# Antibody Fv variants against a *Chlorobaculum* polymerase nucleotidyl transferase domain-containing protein

Target sequence: MNIEDHLDKLNEACKRFNIRRLYLVGSFASGKNTEKSDVDFLVSFNDLSTDGIADRYFGFLDFLKEELHEDVDLIEESAIKNPFFRNSINRNRKLIYG

Starting Fv, numbered sequentially along each chain: VH: QVQLQESGPGLVAPSQSLSITCTVSGFSLTRYLVNWVRQPPGKGLEWLGMIIFNEDVLYNSALKSRLSISKDNSKSQVFLKMNSLHTDDTARYYCARLSRRGMDYWGQGTTVTVSS VL: DIVLTQSPASLSASVGETVTITCRASGNIDNKLAWYQQKQGKSPQLLVYYASNLADGVPSRFSGSGSGTQYSLKINSLQPDDFGSYYCQHSYSSPWTFGGGTKLEIK

Backbone model:
Amino acid sequence: MNIEDHLDKLNEACKRFNIRRLYLVGSFASGKNTEKSDVDFLVSFNDLSTDGIADRYFGFLDFLKEELHEDVDLIEESAIKNPFFRNSINRNRKLIYG
Amino acid sequence: QVQLQESGPGLVAPSQSLSITCTVSGFSLTRYLVNWVRQPPGKGLEWLGMIIFNEDVLYNSALKSRLSISKDNSKSQVFLKMNSLHTDDTARYYCARLSRRGMDYWGQGTTVTVSS
Amino acid sequence: DIVLTQSPASLSASVGETVTITCRASGNIDNKLAWYQQKQGKSPQLLVYYASNLADGVPSRFSGSGSGTQYSLKINSLQPDDFGSYYCQHSYSSPWTFGGGTKLEIK
């Protein structure tokens, strides 16, 4: 899977789901992915309301799985509390949208 | 395997507080949301609230003044606290995992009786 | 608050029959409706989400339909394992609410 082939649809979906920023992270971002690797994304949303966050998050996750035909791990940025994990994930991130 | 399990006090006196712990396994609290739902004996289901990724909570407004929901992602635990108990708070208390599919996994529930 | 009104509150039916349970919302909920089954003494189990999608492992004899304010759960060819209580629930706006339930009893 090559992320560059999906950028138009990814950007369109980010608008539809009201995403503020989307990064590719992990092994696909660093180019160290294997056949068993999940595609890892880091996401933040514009809307701070809790009422619709489940629909936005899970709807976008479903889109990613269908579009990429891969196992996807979607990390919501505000869920990260561990500073060592935050530093690790930010080291090799690739901006996709925002 | 996805599991949720509630652990609570059983019997509590009126005006006191209850605390219930929901321990989860088979999924991460950073990827799924957790709801609290209760069911009085012989009655229907009542939604209490939902904790989201950043630990913000959406509360049932009728109960908000008495409820506190929190979590510890590293311990895979979600906590419910309710203050100023009444006998009407007697119920089976559930935690349930939320995904796009709705509340797709529920704990067995724990019964809390506020002494009559 | 959006109120969900279920009909009927209870019904009796025989194995092999088809039954329909309805859920009416006091305002539009944009298909953000789930159906749960609760057997006596057990936790609720998700049957249908987003009005019409079956949850994993749910037999195809269950189906959900509807839109706007009117929703239905249909159970074809009732089995002994189907009796219990059924609840609709919306996730459109806070607070999330359940319908009052429908108790399905075997005749």
């Amino acid at each position: 899977m090559n992320i560059e082939d999906h950028l138009d649809k990814l950007n369109e979906a980010c608008k539809r789901f009201n995403i503020r920023r989307l990064y590719l992270v992990g092994s696909f971002a660093s180019g160290k992915n294997t056949e068993k690797s999940d595609v890892d994304f880091l996401v933040s949303f514009n809307d701070l309301s809790t009422d619709g966050i489940a629909d936005r998050y899970f709807g976008f996750l479903d889109f990613l799985k269908e579009e990429l035909h891969e196992d996807v791990d979607l990390i919501e940025e505000s869920a990260i509390k561990n500073p060592f994990f935050r530093n690790s994930i930010n080291r090799n991130r690739k901006l996709i949208y925002g | 395997q996805v599991q949720l399990q509630e652990s609570g006090p059983g019997l509590v006196a009126p005006s006191q507080s209850l605390s219930i712990t929901c321990t989860v396994s088979g999924f991460s609290l950073t990827r799924y949301l957790v709801n609290w739902v209760r069911q009085p004996p012989g009655k229907g289901l009542e939604w209490l609230g939902m904790i989201i990724f950043n630990e913000d909570v959406l509360y049932n407004s009728a109960l908000k003044s008495r409820l506190s929901i929190s979590k510890d992602n590293s311990k895979s635990q979600v906590f419910l606290k309710m203050n100023s108990l009444h006998t009407d708070d007697t119920a089976r208390y559930y935690c349930a995992r939320l995904s796009r599919r709705g509340m797709d996994y529920w704990g067995q529930g724990t019964t809390v009786t506020v002494s009559s | 608050d959006i109120v969900l009104t279920q009909s009927p509150a209870s019904l009796s039916a025989s194995v092999g029959e088809t039954v329909t349970i309805t859920c009416r919302a006091s305002g539009n909920i944009d298909n953000k409706l789930a159906w749960y089954q609760q057997k006596q003494g057990k936790s609720p189990q998700l049957l249908v989400y987003y009005a019409s999608n079956l949850a994993d492992g749910v037999p195809s004899r269950f189906s959900g339909s509807g839109s706007g304010t009117q929703y239905s759960l249909k159970i074809n060819s009732l089995q002994p394992d189907d009796f219990g209580s059924y609840y609709c629930q919306h996730s459109y706006s806070s607070p999330w609410t359940f319908g009052g339930g429908t108790k399905l009893e075997i005749k």

Nothing was measured in the laboratory: all structures are computed, and each effect is judged from a model's assessment of the predicted interface.

1. Heavy-chain R31H/S99R is expected to bind about as well as the parent sequence (the best design so far), which is retained. In CDR-H1, Arg31 forms a salt bridge with target Asp73 and rests on Ile75, whereas His31 lies against Ile75 and Phe85. In CDR-H3, position 99 trades packing on target Phe58 for salt bridges with Asp38 and Asp73. The new arginine may compensate for the old, although the pose also changes.

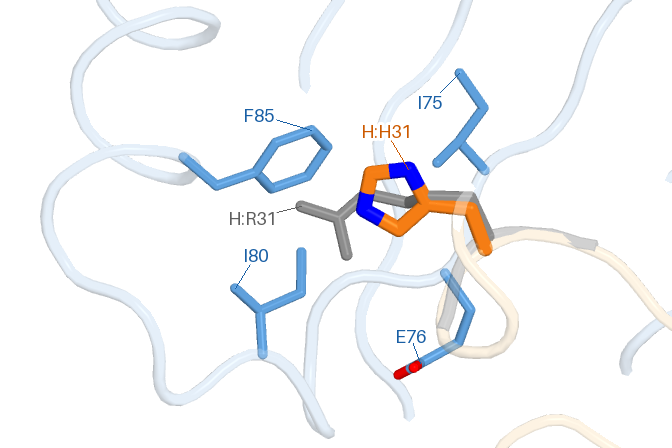
Heavy-chain R31H with target Ile75, Glu76, Ile80 and Phe85, the old binder laid onto the new pose (old side chain gray, new orange, target blue). The close-ups each come from a single predicted structure, whose polar contacts are dashed; a bond that most other predictions lack is treated as absent in the text.

2. With heavy-chain R31S/N54D, the Fv is expected to be a much weaker binder, and no reliable pose emerges. Serine cannot reproduce the Arg31 salt bridge to target Asp73, while Asp54 puts a charge where the neutral CDR-H2 asparagine meets target Ser78. Either mutation could be responsible.

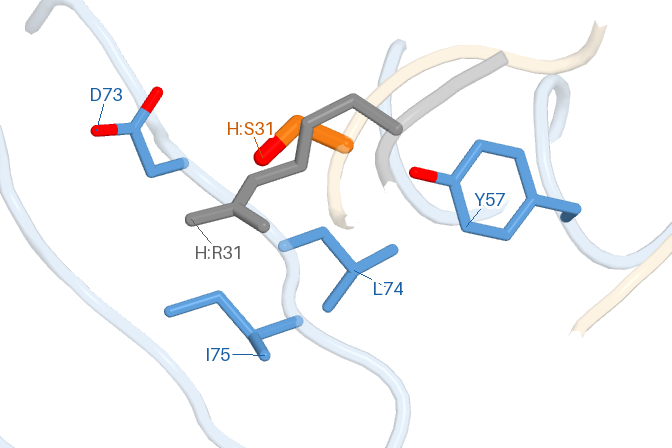
Heavy-chain R31S with target Tyr57, Asp73, Leu74 and Ile75.

3. Heavy-chain E55W, in CDR-H2, is also expected to be a far weaker binder. Glu55 only grazes target Lys81, and the variant cannot be placed with confidence. Lost charge attraction or the bulk of the indole might matter, but so faint a contact does not explain so large an effect.

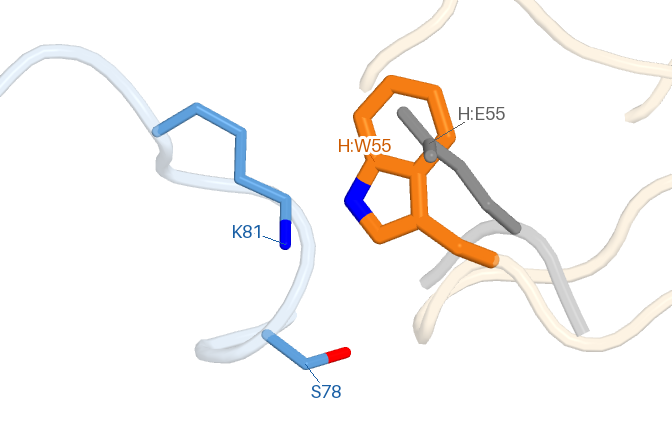
Heavy-chain E55W with target Ser78 and Lys81.

4. Heavy-chain Y32N leaves predicted binding essentially unchanged and is not adopted. The CDR-H1 tyrosine packs against target Phe58, which the shorter asparagine scarcely reaches, and heavy-chain Arg100 loses contact with target Gly59. The ring at position 32 therefore appears dispensable.

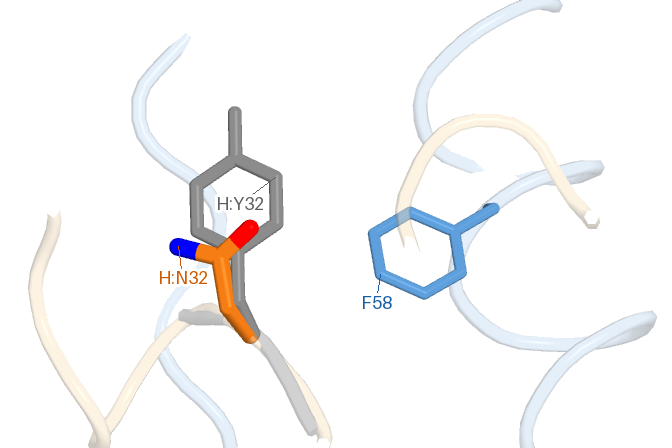
Heavy-chain Y32N with target Phe58.

5. A much weaker binder is expected from heavy-chain I52R. Like the CDR-H2 isoleucine, arginine contacts target Thr50 and Ile53, but heavy-chain Phe53 loses target Glu76 and heavy-chain Leu58 loses target Asp51. A long, charged side chain probably fits this largely nonpolar spot poorly and disturbs its neighbors.

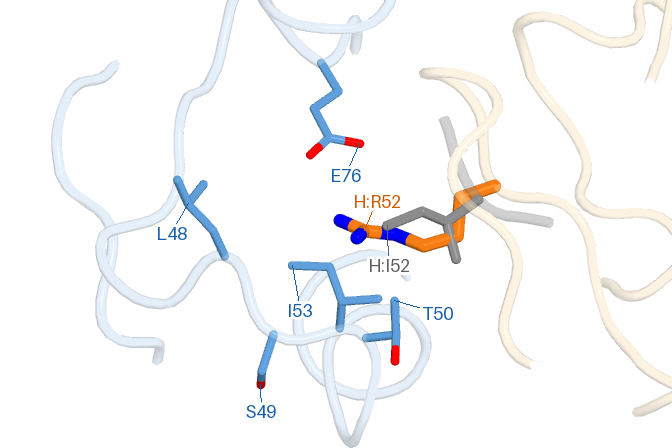
Heavy-chain I52R with target Leu48, Ser49, Thr50, Ile53 and Glu76.

6. Heavy-chain F53Y combined with light-chain S94R is expected to be a far weaker binder. In the parent sequence, Phe53 of CDR-H2 packs on target Tyr57 and Glu76, and the backbone of Ser94 in CDR-L3 hydrogen-bonds to target Asp51. The variant has no dependable pose from which to tell whether the added hydroxyl or the large arginine interferes.

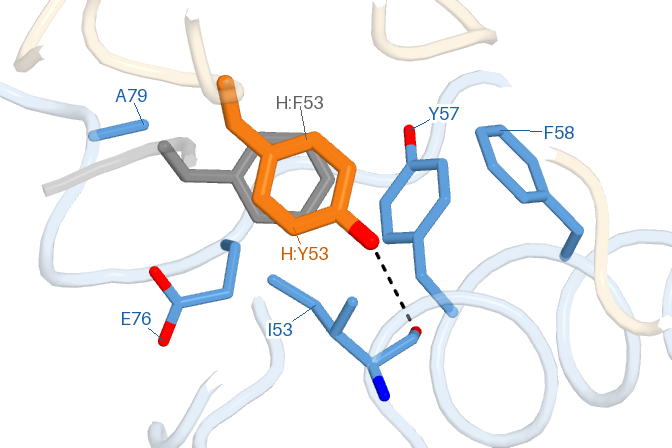
Heavy-chain F53Y with target Ile53, Tyr57, Phe58, Glu76 and Ala79.

7. Light-chain K32Y, in CDR-L1, is expected to be a weaker binder. Tyrosine still packs on target Asp55, but a hydrogen bond replaces the lysine's salt bridge. Heavy-chain Arg101 now pairs with Asp55, while heavy-chain Leu58 loses target Asp51 and heavy-chain Arg100 loses target Phe58 and Gly59. Lysine seems the better partner for this helical aspartate.

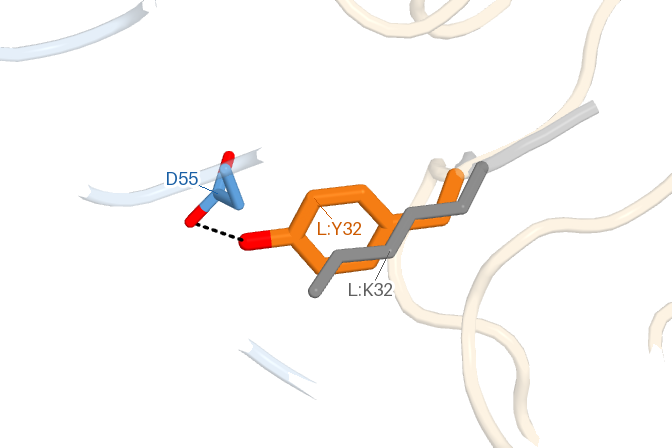
Light-chain K32Y with target Asp55.

8. For heavy-chain M50Q/F53Y, the expectation is a weaker binder. Neither methionine nor glutamine at CDR-H2 position 50 contacts the target consistently. Tyr53 keeps target Tyr57 and Glu76 and adds Ile53 and Ala79; heavy-chain Arg31 gains packing on target Asp73, and heavy-chain Asn54 a hydrogen bond to target Ser78. These gains do not explain the decline. Both variants containing Tyr53 fare poorly, but neither isolates it.

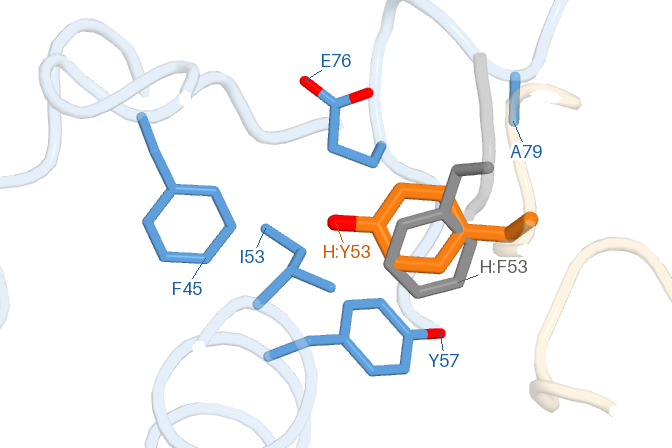
Heavy-chain F53Y with target Phe45, Ile53, Tyr57, Glu76 and Ala79.

9. Heavy-chain N54L alone is expected to be a much weaker binder, with no trustworthy pose. Leucine is close in size to asparagine but offers no polar group to target Ser78. The amide may be needed there, or asparagine may support the shape of the CDR-H2 turn.

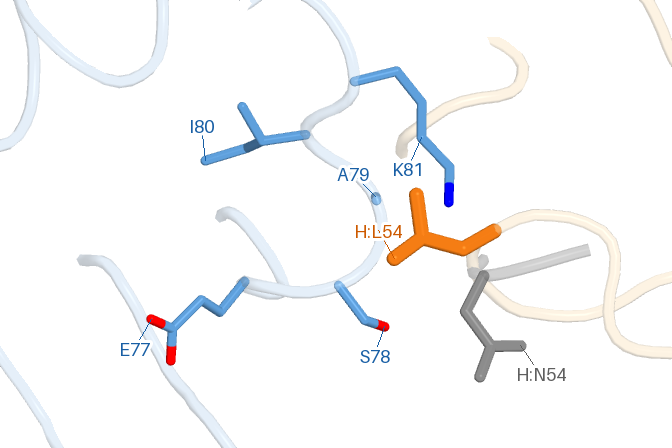
Heavy-chain N54L, laid onto the earlier design's pose, with target Glu77, Ser78, Ala79, Ile80 and Lys81.

10. Heavy-chain N54Q/S99T is likewise expected to be a far weaker binder, and its placement is uncertain. Glutamine lengthens the amide side chain facing target Ser78, and threonine adds a methyl group where Ser99 meets target Phe58. Their effects cannot be separated, but every replacement of Asn54 so far accompanies a large predicted loss.

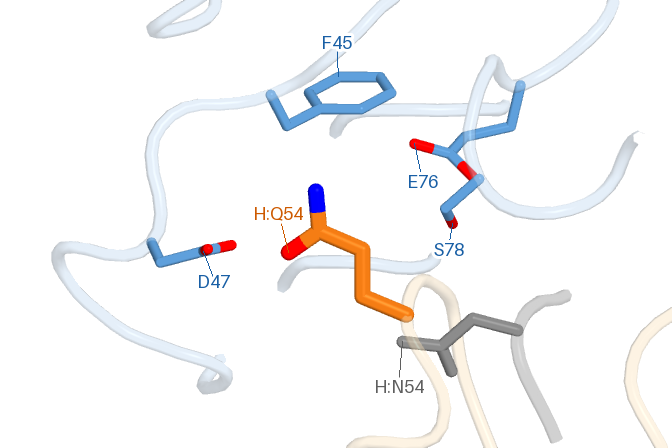
Heavy-chain N54Q with target Phe45, Asp47, Glu76 and Ser78.

11. Heavy-chain T30I/R31Y is expected to be a stronger binder and becomes the parent sequence. In CDR-H1, position 30 shifts its packing from target Ala79 to Ile75. Tyr31 gives up the salt bridge, lies along target strand residues Asp73, Leu74 and Ile75, and hydrogen-bonds through its backbone to target Tyr57. Heavy-chain Leu98 gains target Phe58, while heavy-chain Arg100 loses Phe58, Gly59 and its salt bridge to Asp62. Better nonpolar coverage of the strand plausibly outweighs these losses, although credit belongs to the pair.

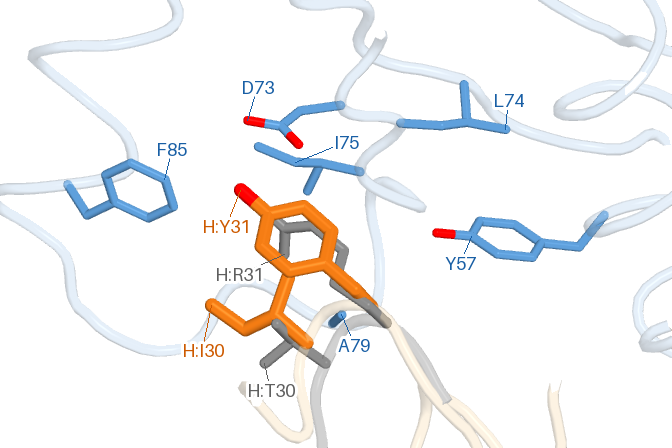
Heavy-chain T30I/R31Y with target Tyr57, Asp73, Leu74, Ile75, Ala79 and Phe85.

12. Adding heavy-chain L58E gives what is expected to be a stronger binder still, and the mutation is carried forward. Leucine at this CDR-H2 position only packs on target loop residue Thr50, whereas glutamate also hydrogen-bonds to it. That bond may account for the gain, despite the loss of the one between light-chain Ser94 and target Asp51.

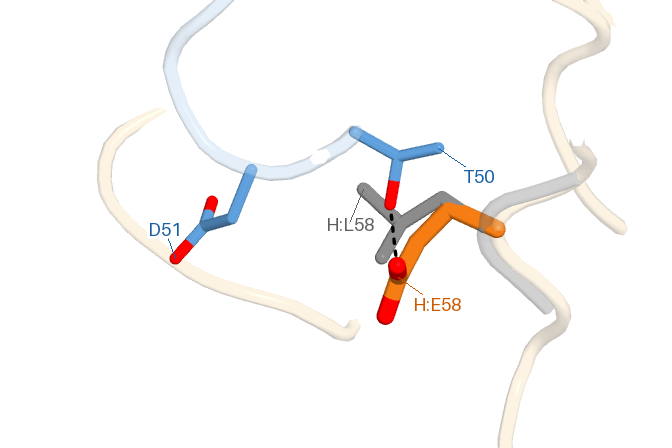
Heavy-chain L58E with target Thr50 and Asp51.

13. Heavy-chain V57L/L98K is expected to be a much weaker binder and yields no reliable pose. In this parent sequence, Val57 of CDR-H2 only brushes target Thr50, and Leu98 of CDR-H3 lightly touches target Ala54 and Phe58. A lysine charge beside that nonpolar helix face could be costly, but a contribution from Leu57 cannot be excluded.

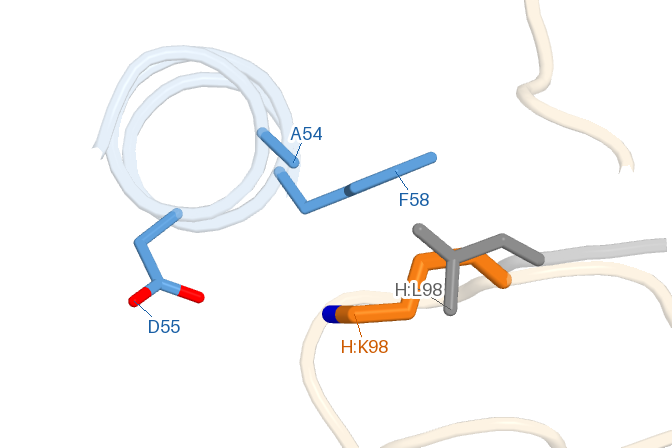
Heavy-chain L98K with target Ala54, Asp55 and Phe58.

14. From heavy-chain I52V/E58L, a stronger binder is expected, and it replaces the parent sequence. Val52 keeps the isoleucine's contacts with target Thr50 and Ile53. The restored Leu58 packs on Thr50 and Asp51, while heavy-chain Asp56 takes over hydrogen bonding to Thr50. Light-chain Ser94 regains its bond to target Asp51, and heavy-chain Arg101 loses its salt bridge and hydrogen bond to target Asp55. Only I52V distinguishes this sequence from variant 11, which it also surpasses, so the smaller valine may let CDR-H2 sit more favorably against the target loop.

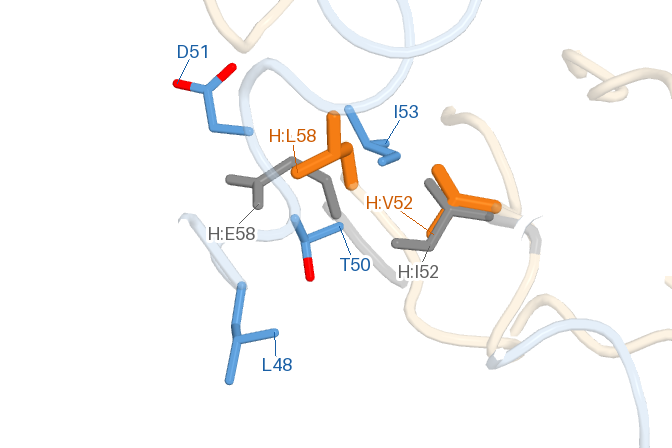
Heavy-chain I52V/E58L with target Leu48, Thr50, Asp51 and Ile53.

15. Heavy-chain Y31L is expected to be neither a stronger nor a weaker binder, so tyrosine stays. Leucine retains the backbone hydrogen bond to target Tyr57 and the packing on Asp73, but loses Leu74 and Ile75. The aromatic ring and its extra reach thus seem unnecessary.

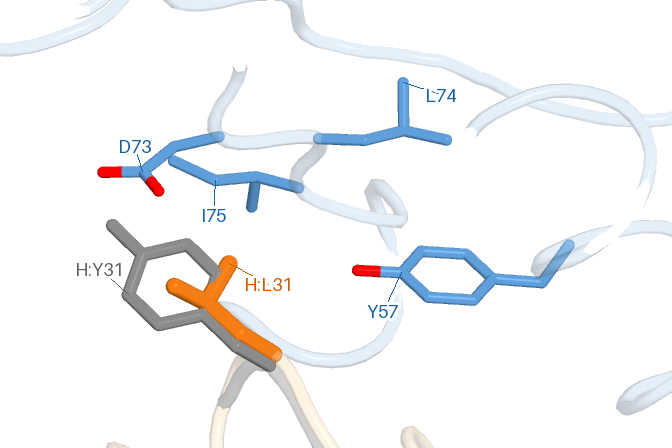
Heavy-chain Y31L with target Tyr57, Asp73, Leu74 and Ile75.

16. Heavy-chain I30L with light-chain S94H makes little difference to predicted binding and is not kept. Ile30 packs on target Ile75 and Phe85, and Leu30 on Ala79 and Phe85. His94 packs on and hydrogen-bonds to target Asp51, in place of the serine's backbone bond. Both mutations preserve similar interactions, which may explain the tie.

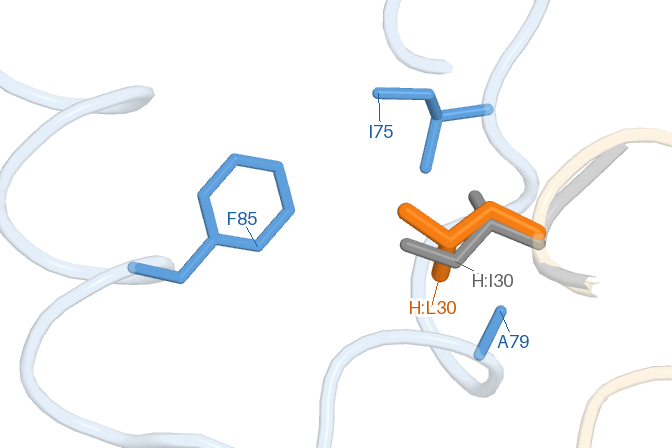
Heavy-chain I30L with target Ile75, Ala79 and Phe85.

The best design is variant 14, carrying heavy-chain T30I/R31Y/I52V. It has a confidently modelled interface and is expected to be a far stronger binder than the starting Fv.

Final sequence: VH: QVQLQESGPGLVAPSQSLSITCTVSGFSLIYYLVNWVRQPPGKGLEWLGMIVFNEDVLYNSALKSRLSISKDNSKSQVFLKMNSLHTDDTARYYCARLSRRGMDYWGQGTTVTVSS VL: DIVLTQSPASLSASVGETVTITCRASGNIDNKLAWYQQKQGKSPQLLVYYASNLADGVPSRFSGSGSGTQYSLKINSLQPDDFGSYYCQHSYSSPWTFGGGTKLEIK

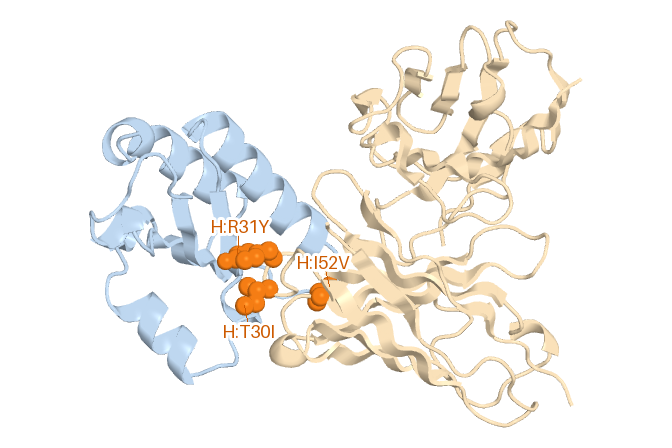
The final complex, with the target pale blue, the binder pale orange and side chains that differ from the start as orange spheres.

Against this target, the predictions favor a largely nonpolar contact surface supported by polar anchors. Heavy-chain positions 30 and 31 suit sizeable hydrophobic side chains, isoleucine or leucine at 30 and tyrosine or leucine at 31, over the Asp73–Ile75 strand and Phe85 of the target. Heavy-chain position 52 favors a compact valine against target Thr50 and Ile53. Heavy-chain Phe53 covers target Ile53, Tyr57, Glu76 and Ala79, while heavy-chain Leu33 and Leu98 meet the helix face around Phe58.

The modelled polar anchors are light-chain Lys32 to target Asp55, heavy-chain Arg100 to target Asp62, and light-chain position 94 to target Asp51. Both improvements in CDR-H2 come with a carboxylate hydrogen-bonded to target Thr50, from either heavy-chain Glu58 or Asp56.

The predictions favor keeping heavy-chain Asn54 and Glu55 and light-chain Lys32, and avoiding arginine at heavy-chain position 52. Heavy-chain Tyr53 and Lys98 and light-chain Arg94 are also suspect, although each appears only alongside another mutation.